Reshaping a minibinder against a Flavobacteriaceae PKD domain-containing protein

The starting design is an 88-residue minibinder that lays its beta strands across a tryptophan-rich surface of its target, a PKD domain-containing protein from Flavobacteriaceae. All structures and outcomes here are computed predictions, untested by experiment.

Target sequence: MKRKLYILVAAMALGSVFSCEPIEDRDSLPAITYTEATLNHTEVVSENTLVMTNNDKDVTPYWSVTDAAGTEIGHFNANSSSVTIPFKGTYTVTYTAYTRGGALYTQPKTITIAKTDLSSITTDPKWAMLTNGAAGKTWVLNMANPMGWAGLEYPGTSGDNWNWFPDYASNSWVMENKDWGEMHFDLNEAYNVSVKQTAIVGTSQTNKSGTFVFDIPNNKLVFNGGVEMLYGGDYYADVSNWTSVHVIKITETELELGVVRDQSRTGEGKCQIVFRYKPKP

Starting binder: SRRNHRVKAKVFFKVGRLVRRVTAEAIEDESGRVDIDARHRLGDRILPLRATGELPADARPGIPVSVPVPARLNGEPVEASALLKIIS

Computed backbone of the complex, before any changes:
């Protein structure tokens, strides 16, 4: 049981002093006119599409959709919202109704996606280029030309065009010649990524697995779950962000990713450090 | 034929395990040689970086070209390469 105490301040003109009576603050919140039972919303699955509808005119909807691991795959606040969910499984849809009187939190609803359908993803061929679909694809540094330094706008050409991509045979001093590890991406029931990273010194390797976001329109790749982009050489400390990276190039045989060198060691200005990968033989 | 062009250089060079970069301006001499004199800050110290490159005969204004450059940092040989760009 919880109190709802509104204090109204009233001025009395009886020639007496105003009493110390509690005054309810009636301007703070209007009354909530809905209950969970009276809210008019639906969450309906057709094959791999979840459709979310709010029919209450005075309600601003908010849906959160989470997978079985608890990871949010999306949130939606339009009265008619939809999302394509490519991976089979159970998902939790939680609806919050924002009314003039405050938020109403509803019980989570379980939905089921009966089968995996990658067709919505594969309409952009870059998904297959990066991942080879559910089967997966492994990338390694292209040691013939493993890295370079580029302007912050690269591959754009505005401003000074100071891009250097050393040929490794003539510039082997830029990176130790060793197995630096591998990145694996797949669409096997999730957006899966794993990175096996060789230590800067020696040959020991650390494996990490997580999920990824491939934001094709914005040329971004995001590594989740403690996973960081594969790198080679002794450049790790030069960069503060190894998890949200620039997709410079992706083809069936080429991947180029850029990170921003932003950790000053000698007063040098910012640039992109670009790593170049090829499919694992 | 040599051109006496003004050249902007970025020199990439190795100090220990780190690749560092300096920028300098130089003049291409009559033989196509570019002598680069730059300064590198290492902690409290400012060290001279000296490098020598050769600008290819077909280099074009405004377009960087990568060349090997024998280089020395404070008199000691270092691994290096440079981008050279004709700026006048």
């Amino acid at each position: 049981m919880k109190r709802k105490l509104y204090i109204l301040v009233a001025a009395m003109a009886l020639g007496s002093v105003f009493s110390c009576e509690p005054i309810e603050d009636r301007d703070s919140l209007p009354a909530i006119t809905y209950t969970e039972a009276t809210l008019n919303h639906t969450e309906v699955v057709s094959e791999n599409t979840l459709v979310m509808t709010n029919n209450d005119k005075d309600v601003t909807p908010y849906w959160s959709v989470t997978d079985a691991a608890g990871t949010e795959i999306g949130h939606f606040n339009a009265n008619s919202s939809s999302v394509t969910i490519p991976f089979k499984g159970t998902y939790t849809v939680t609806y919050t109704a924002y009314t003039r009187g405050g938020a109403l939190y509803t019980q989570p609803k379980t939905i089921t996606i009966a089968k995996t359908d990658l067709s919505s993803i594969t309409t952009d061929p870059k998904w297959a280029m990066l991942t080879n679909g559910a089967a997966g694809k492994t990338w390694v540094l292209n040691m013939a030309n493993p890295m370079g330094w580029a302007g912050l706008e690269y591959p754009g050409t505005s401003g000074d065009n100071w891009n250097w991509f050393p040929d490794y045979a003539s510039n082997s001093w830029v990176m130790e010649n060793k197995d630096w590890g591998e990145m694996h991406f797949d669409l096997n029931e999730a957006y899966n990524v794993s990175v096996k990273q060789t230590a800067i010194v020696g040959t020991s390797q650390t494996n990490k697995s997580g999920t990824f976001v491939f934001d094709i329109p914005n040329n971004k790749l995001v590594f989740n779950g403690g996973v960081e982009m594969l790198y080679g050489g002794d450049y790790y400390a030069d960069v503060s962000n190894w998890t949200s990276v620039h997709v410079i190039k992706i083809t069936e045989t080429e991947l180029e990713l850029g990170v921003v060198r932003d950790q000053s060691r000698t007063g040098e200005g910012k640039c992109q450090i670009v790593f170049r990968y090829k499919p694992k033989p | 034929s040599r051109r006496n062009h003004r050249v902007k250089a970025k020199v990439f060079f190795k100090v220990g395990r780190l690749v560092r970069r300096v920028t300098a301006e130089a003049i291409e001499d009559e033989s196509g040689r570019v002598d680069i004199d730059a300064r590198h800050r290492l902690g409290d110290r400012i060290l001279p970086l000296r490098a020598t490159g050769e600008l290819p005969a077909d280099a074009r204004p405004g377009i960087p070209v990568s060349v090997p450059v024998p280089a020395r940092l404070n008199g000691e040989p270092v691994e290096a390469s440079a981008l050279l760009k004709i700026i006048s």

On the binder's first strand, Lys8 and Lys10 rest against target Trp162, Phe12 meets Trp149 and Trp164, and Lys14 lies along Trp173 and hydrogen bonds to its backbone. Binder Arg17, in a loop, forms a salt bridge with target Asp234. On the second strand, Val19 sits against target Trp149, Trp173 and Tyr235.

Each step makes several swaps in the parent sequence, the best design so far, and is compared with it. Throughout, residues numbered above 100 are the target's and the rest are the binder's.

Step 1, A9Y+K14F, is strongly disfavored by the calculation. The binder can no longer be placed reliably, so there are no new contacts to read. Phenylalanine cannot donate Lys14's hydrogen bond to Trp173, a plausible cost, though a bulky tyrosine replacing Ala9, which only grazes Trp162, may also matter.

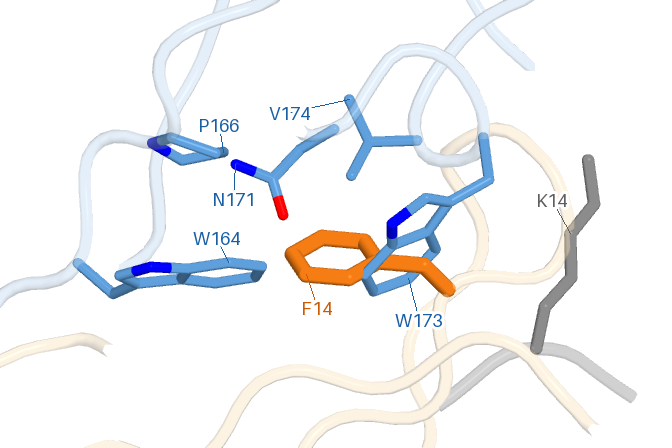
K14F laid onto the parent's pose near target Trp164, Trp173 and Val174, with the old side chain gray, the new one orange and target residues blue. Throughout, dashed lines are the polar contacts of just the one model drawn; a bond that most other predictions lack is treated as absent in the text.

Step 2 makes K8M+E79A, and the calculation favors it. Met8 gives up the lysine's contact with Trp162, while Ala79, in a loop, touches Trp173 as the glutamate did. The contacts do not explain the gain, and neither swap can be credited alone. Both enter the parent sequence.

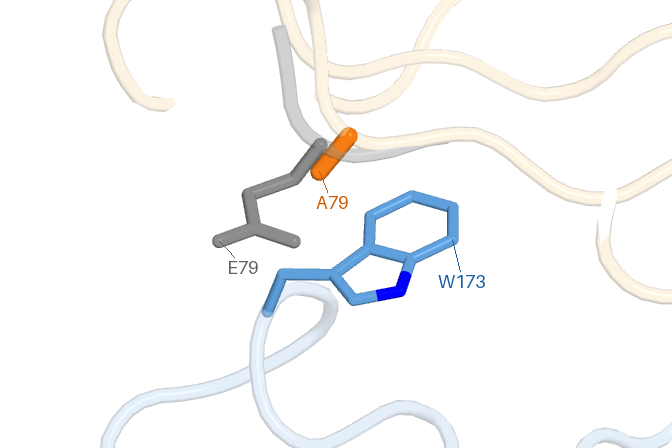
E79A beside target Trp173.

In step 3, K10M+L18R+V19I is probably disfavored, and the parent stays. Met10 still meets Trp162, and Arg18, on the second strand, trades leucine's contact with Tyr235 for a salt bridge to Asp238. Ile19 keeps valine's aromatic neighbors but loses Val174. Polar contacts appear elsewhere, yet Arg21 loses its backbone hydrogen bond to Glu268, perhaps because the strand sits differently.

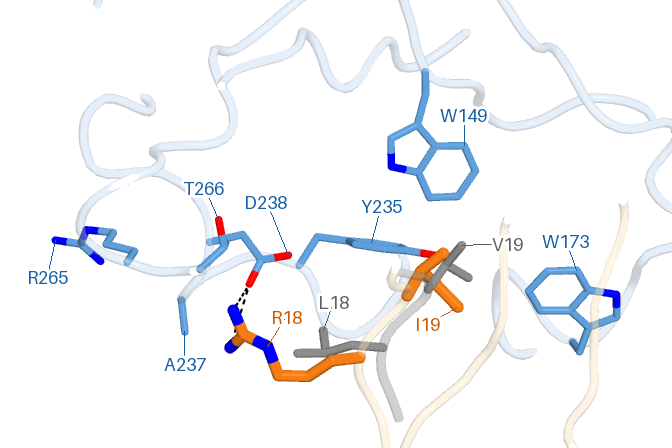
V19I and L18R with target Trp149, Trp173, Tyr235 and Asp238.

Step 4, F13M+K14R+S31D, comes out about level and is not kept. Arg14 preserves the lysine's hold on Trp173 and adds hydrogen bonds to Tyr235 and the Val174 backbone. Position 13 still only brushes Trp173, and loop position 31 makes no lasting contact. Arginine seems an acceptable donor at 14.

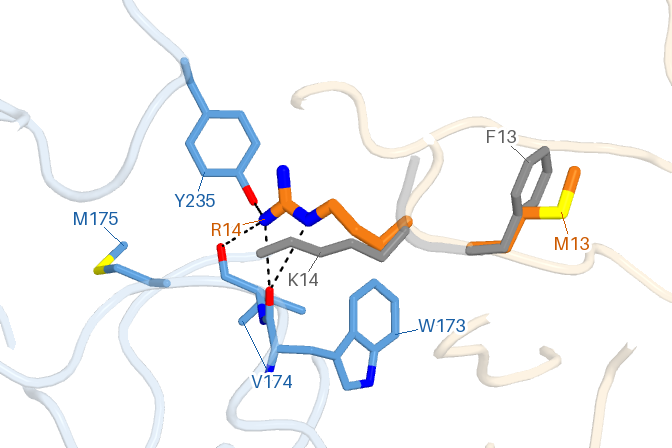
K14R and F13M near target Trp173, Val174 and Tyr235.

Step 5 tries F12V+K14L+L18N, which the calculation strongly disfavors. No dependable complex emerges. The swaps remove the Phe12 ring from Trp149, Trp162 and Trp164, the Lys14 amine from Trp173, and the Leu18 side chain from Tyr235. Any of these losses could contribute.

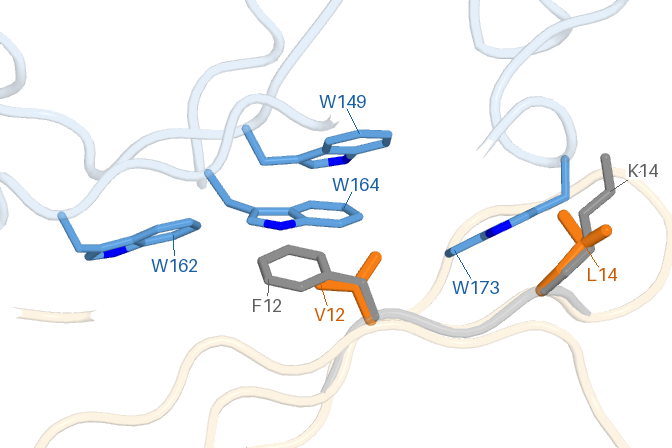
F12V and K14L laid onto the parent's pose among target Trp149, Trp162, Trp164 and Trp173.

V19E+L83M, step 6, is heavily disfavored and leaves the binder's position uncertain. Val19 normally nestles among Trp149, Trp173, Val174 and Tyr235, its backbone bonded to Arg261. Burying a carboxylate there would strip it of water, a likelier problem than the mild change to Leu83, which meets Trp164 from the seventh strand.

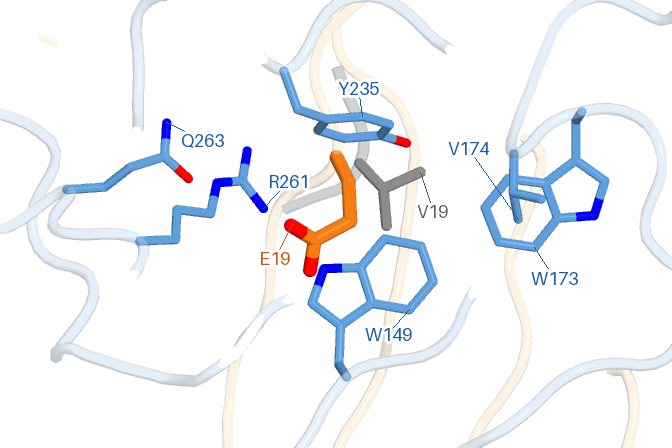
V19E laid onto the parent's pose among target Trp149, Trp173, Val174, Tyr235 and Arg261.

With F13G+L18R in step 7, the calculation shows no real preference, so the parent stands. Arg18 keeps the contact with Tyr235, forms salt bridges with Asp234 and Asp238, and hydrogen bonds to the Asp234 backbone. Gly13 remains marginal to the interface. Either these charge pairs add little, or a flexible glycine in a strand offsets them.

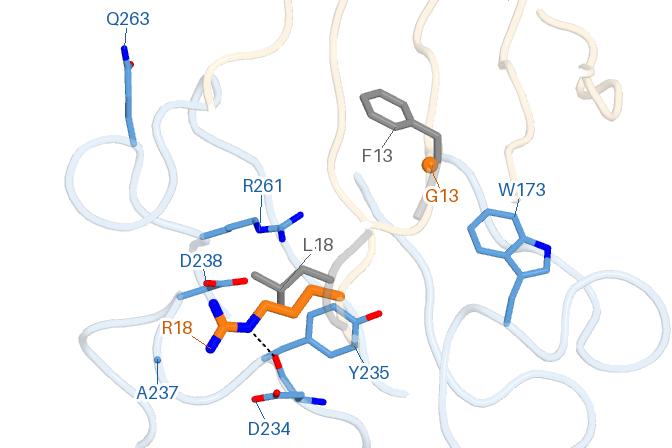
L18R and F13G with target Trp173, Asp234, Tyr235 and Asp238.

Step 8, K10D+R17L+A80R, is strongly disfavored, with no trustworthy placement. Aspartate lacks the long chain that Lys10 lays against Trp162, and leucine cannot reproduce Arg17's salt bridge to Asp234. Arginine also adds bulk and charge on the seventh strand, where Ala80 just skims Trp173. The effects cannot be separated.

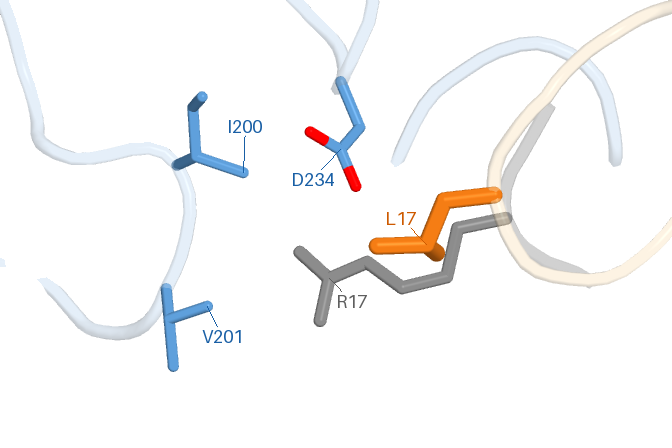
R17L laid onto the parent's pose near target Ile200, Val201 and Asp234.

Step 9 brings K10R+F12M+L18F, disfavored by a wide margin. Arg10 stays against Trp162, but Met12 reaches only Trp164, losing Trp149 and Trp162. Phe18 touches Thr266 instead of Tyr235, and Arg17 switches from Asp234 to Asp238. The thinner packing at 12 suggests that a flat ring fills the space among the tryptophans better than a flexible chain.

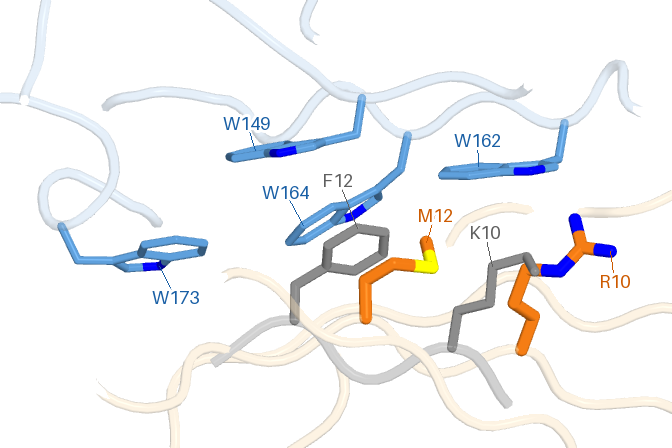
F12M and K10R among target Trp149, Trp162 and Trp164.

For step 10, M8K+L18R, the calculation favors the parent. Lys8 regains Trp162, and Arg18 leaves Tyr235 while pairing with Asp234 and Asp238. However, Lys14 loses its hydrogen bond to Trp173 and Val19 its backbone bond to Arg261. Those bonds may be worth more than the new salt bridges. Since L18R is tolerated in step 7, the return of Lys8 is also suspect.

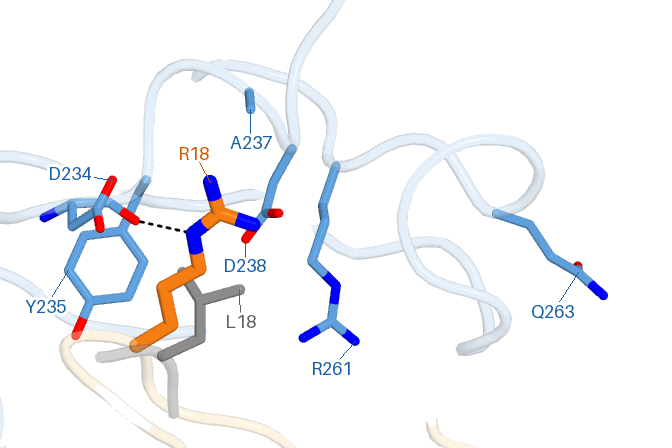
L18R near target Asp234, Tyr235, Asp238 and Arg261.

In step 11, R17F+V19I is sharply disfavored. Phe17 still touches Asp234 but cannot pair with its charge, and Lys14 takes up a salt bridge there. Ile19 retains valine's contacts and adds Trp164. Losing Arg17 is a plausible cause, although isoleucine, also present in step 3, may crowd its pocket.

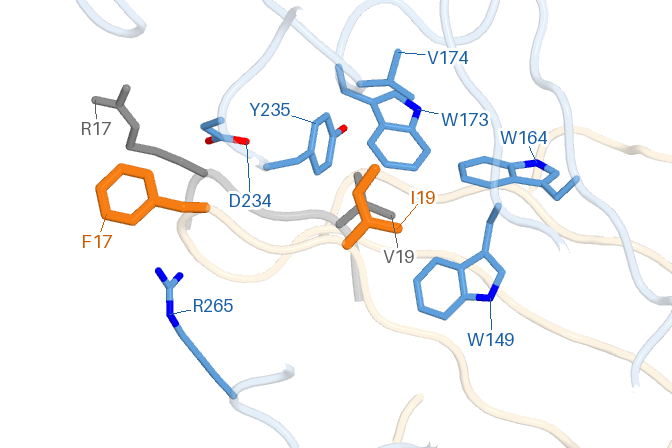
V19I and R17F with target Trp149, Trp164, Trp173, Asp234 and Tyr235.

Step 12, R20F+A79I+S81L, is neither favored nor disfavored, and is set aside. On the second strand, Phe20 settles against Thr266, which arginine only grazed. Ile79 stays on Trp173, and Leu81 reaches that ring as well as Trp164. Meanwhile Val19 loses Tyr235 and Ser66 its hydrogen bond to Trp164, so gains and losses may cancel.

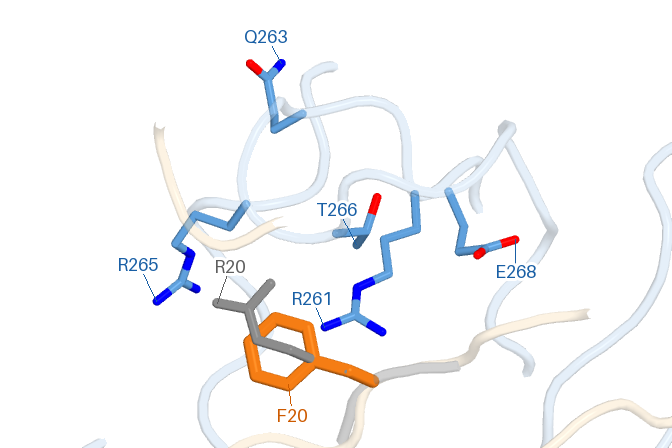
R20F near target Arg261, Gln263, Thr266 and Glu268.

Step 13 pairs K14R+A80D, and the calculation strongly disfavors the result. The binder finds no reliable seat. Because Arg14 preserves the Trp173 hydrogen bond in step 4, suspicion falls on Asp80, which puts a charged, poor strand former in place of a small alanine near Trp173.

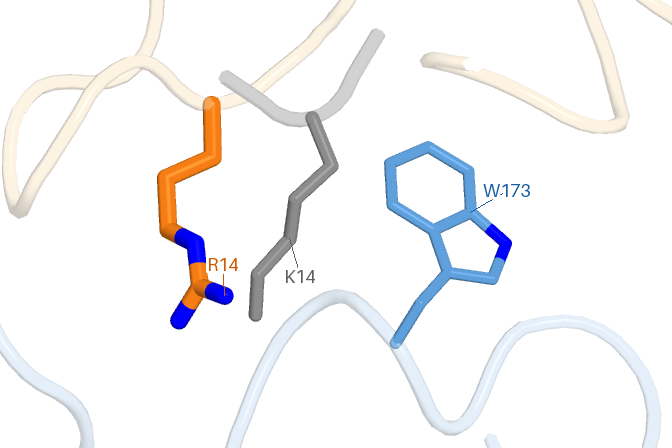
K14R laid onto the parent's pose beside target Trp173.

F13Y+K14R+L18Y, step 14, is roughly a tie and is not carried forward. Arg14 again bonds to Trp173, Val174 and Tyr235, while Tyr13 stays peripheral. Tyr18 exchanges Tyr235 for packing and a hydrogen bond with Arg265. Here too, extra hydrogen bonds bring no net predicted gain.

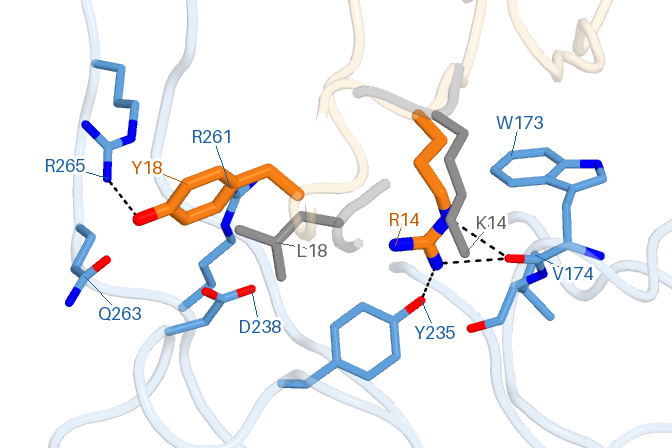
K14R and L18Y with target Trp173, Val174, Tyr235 and Arg265.

Step 15, F12V+K14Y+A80L, is heavily disfavored and yields no credible arrangement. Valine is probably too short to span the tryptophans around Phe12, tyrosine is unlikely to copy Lys14's bond to Trp173, and leucine enlarges position 80. Each is a candidate cause.

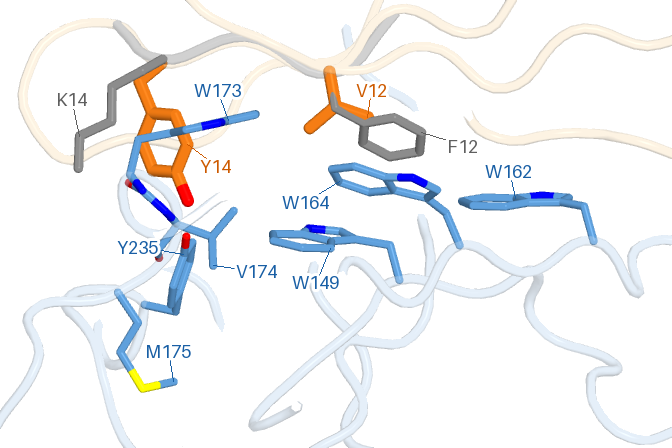
F12V and K14Y laid onto the parent's pose among target Trp149, Trp162, Trp164 and Trp173.

In step 16 the swaps are F12V+R41Q+A80Y, which the calculation strongly disfavors. Placement is unreliable even with Lys14 intact. Arg41, on the third strand, only brushes the target around Thr266, so the lost ring at 12 or the added bulk at 80 seems the likelier reason.

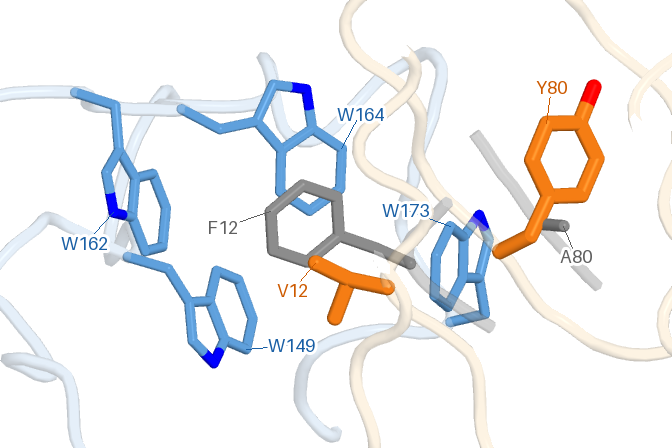
F12V and A80Y laid onto the parent's pose near target Trp149, Trp162, Trp164 and Trp173.

Step 17, R20E+I46R+A79E, is favored by the calculation and becomes the parent sequence. Where Arg20 made only glancing contacts, Glu20 forms a salt bridge with Arg261 and a hydrogen bond to Gln263. Arg21 trades its backbone bond to Glu268 for a salt bridge, and Thr23 bonds to Glu268 through both backbone and side chain, though Val19 loses Tyr235. Position 46, on the fourth strand, still makes no lasting contact, and the restored Glu79 remains against Trp173. Better charge matching at 20 is the natural inference, but the swap is not tested alone.

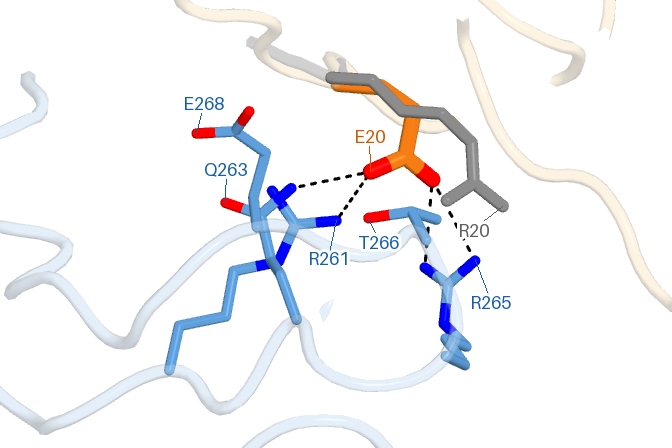
R20E with target Arg261, Gln263 and Glu268.

This is the best design overall, differing from the start by K8M+R20E+I46R. The calculation strongly favors it over the starting binder and predicts its interface with confidence.

Final binder: SRRNHRVMAKVFFKVGRLVERVTAEAIEDESGRVDIDARHRLGDRRLPLRATGELPADARPGIPVSVPVPARLNGEPVEASALLKIIS

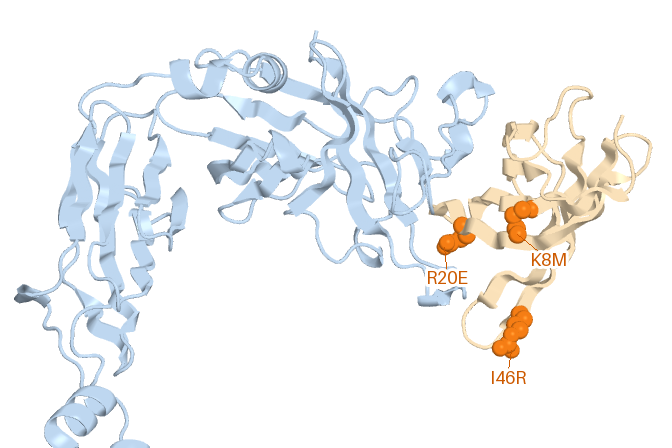
The whole final complex, with the target pale blue, the binder pale orange and the side chains that differ from the start as orange spheres.

Against this target, the predictions favor a binder that covers the tryptophans with an aromatic ring at 12, a compact hydrophobic residue such as valine at 19, and a long side chain at 10. They favor a hydrogen bond donor, lysine or arginine, at 14 for the Trp173 backbone, and arginine at 17 facing Asp234. Along the second strand, the preferred design places glutamate at 20 against Arg261 and Gln263, with Arg21 and Thr23 engaging Glu268. Positions 13, 18 and 79 appear more forgiving. As far as combined swaps can show, the things to avoid are losing the ring at 12, burying a charge at 19, putting hydrophobic or aromatic residues at 14 or 17, and replacing Ala80 with anything bulky or charged.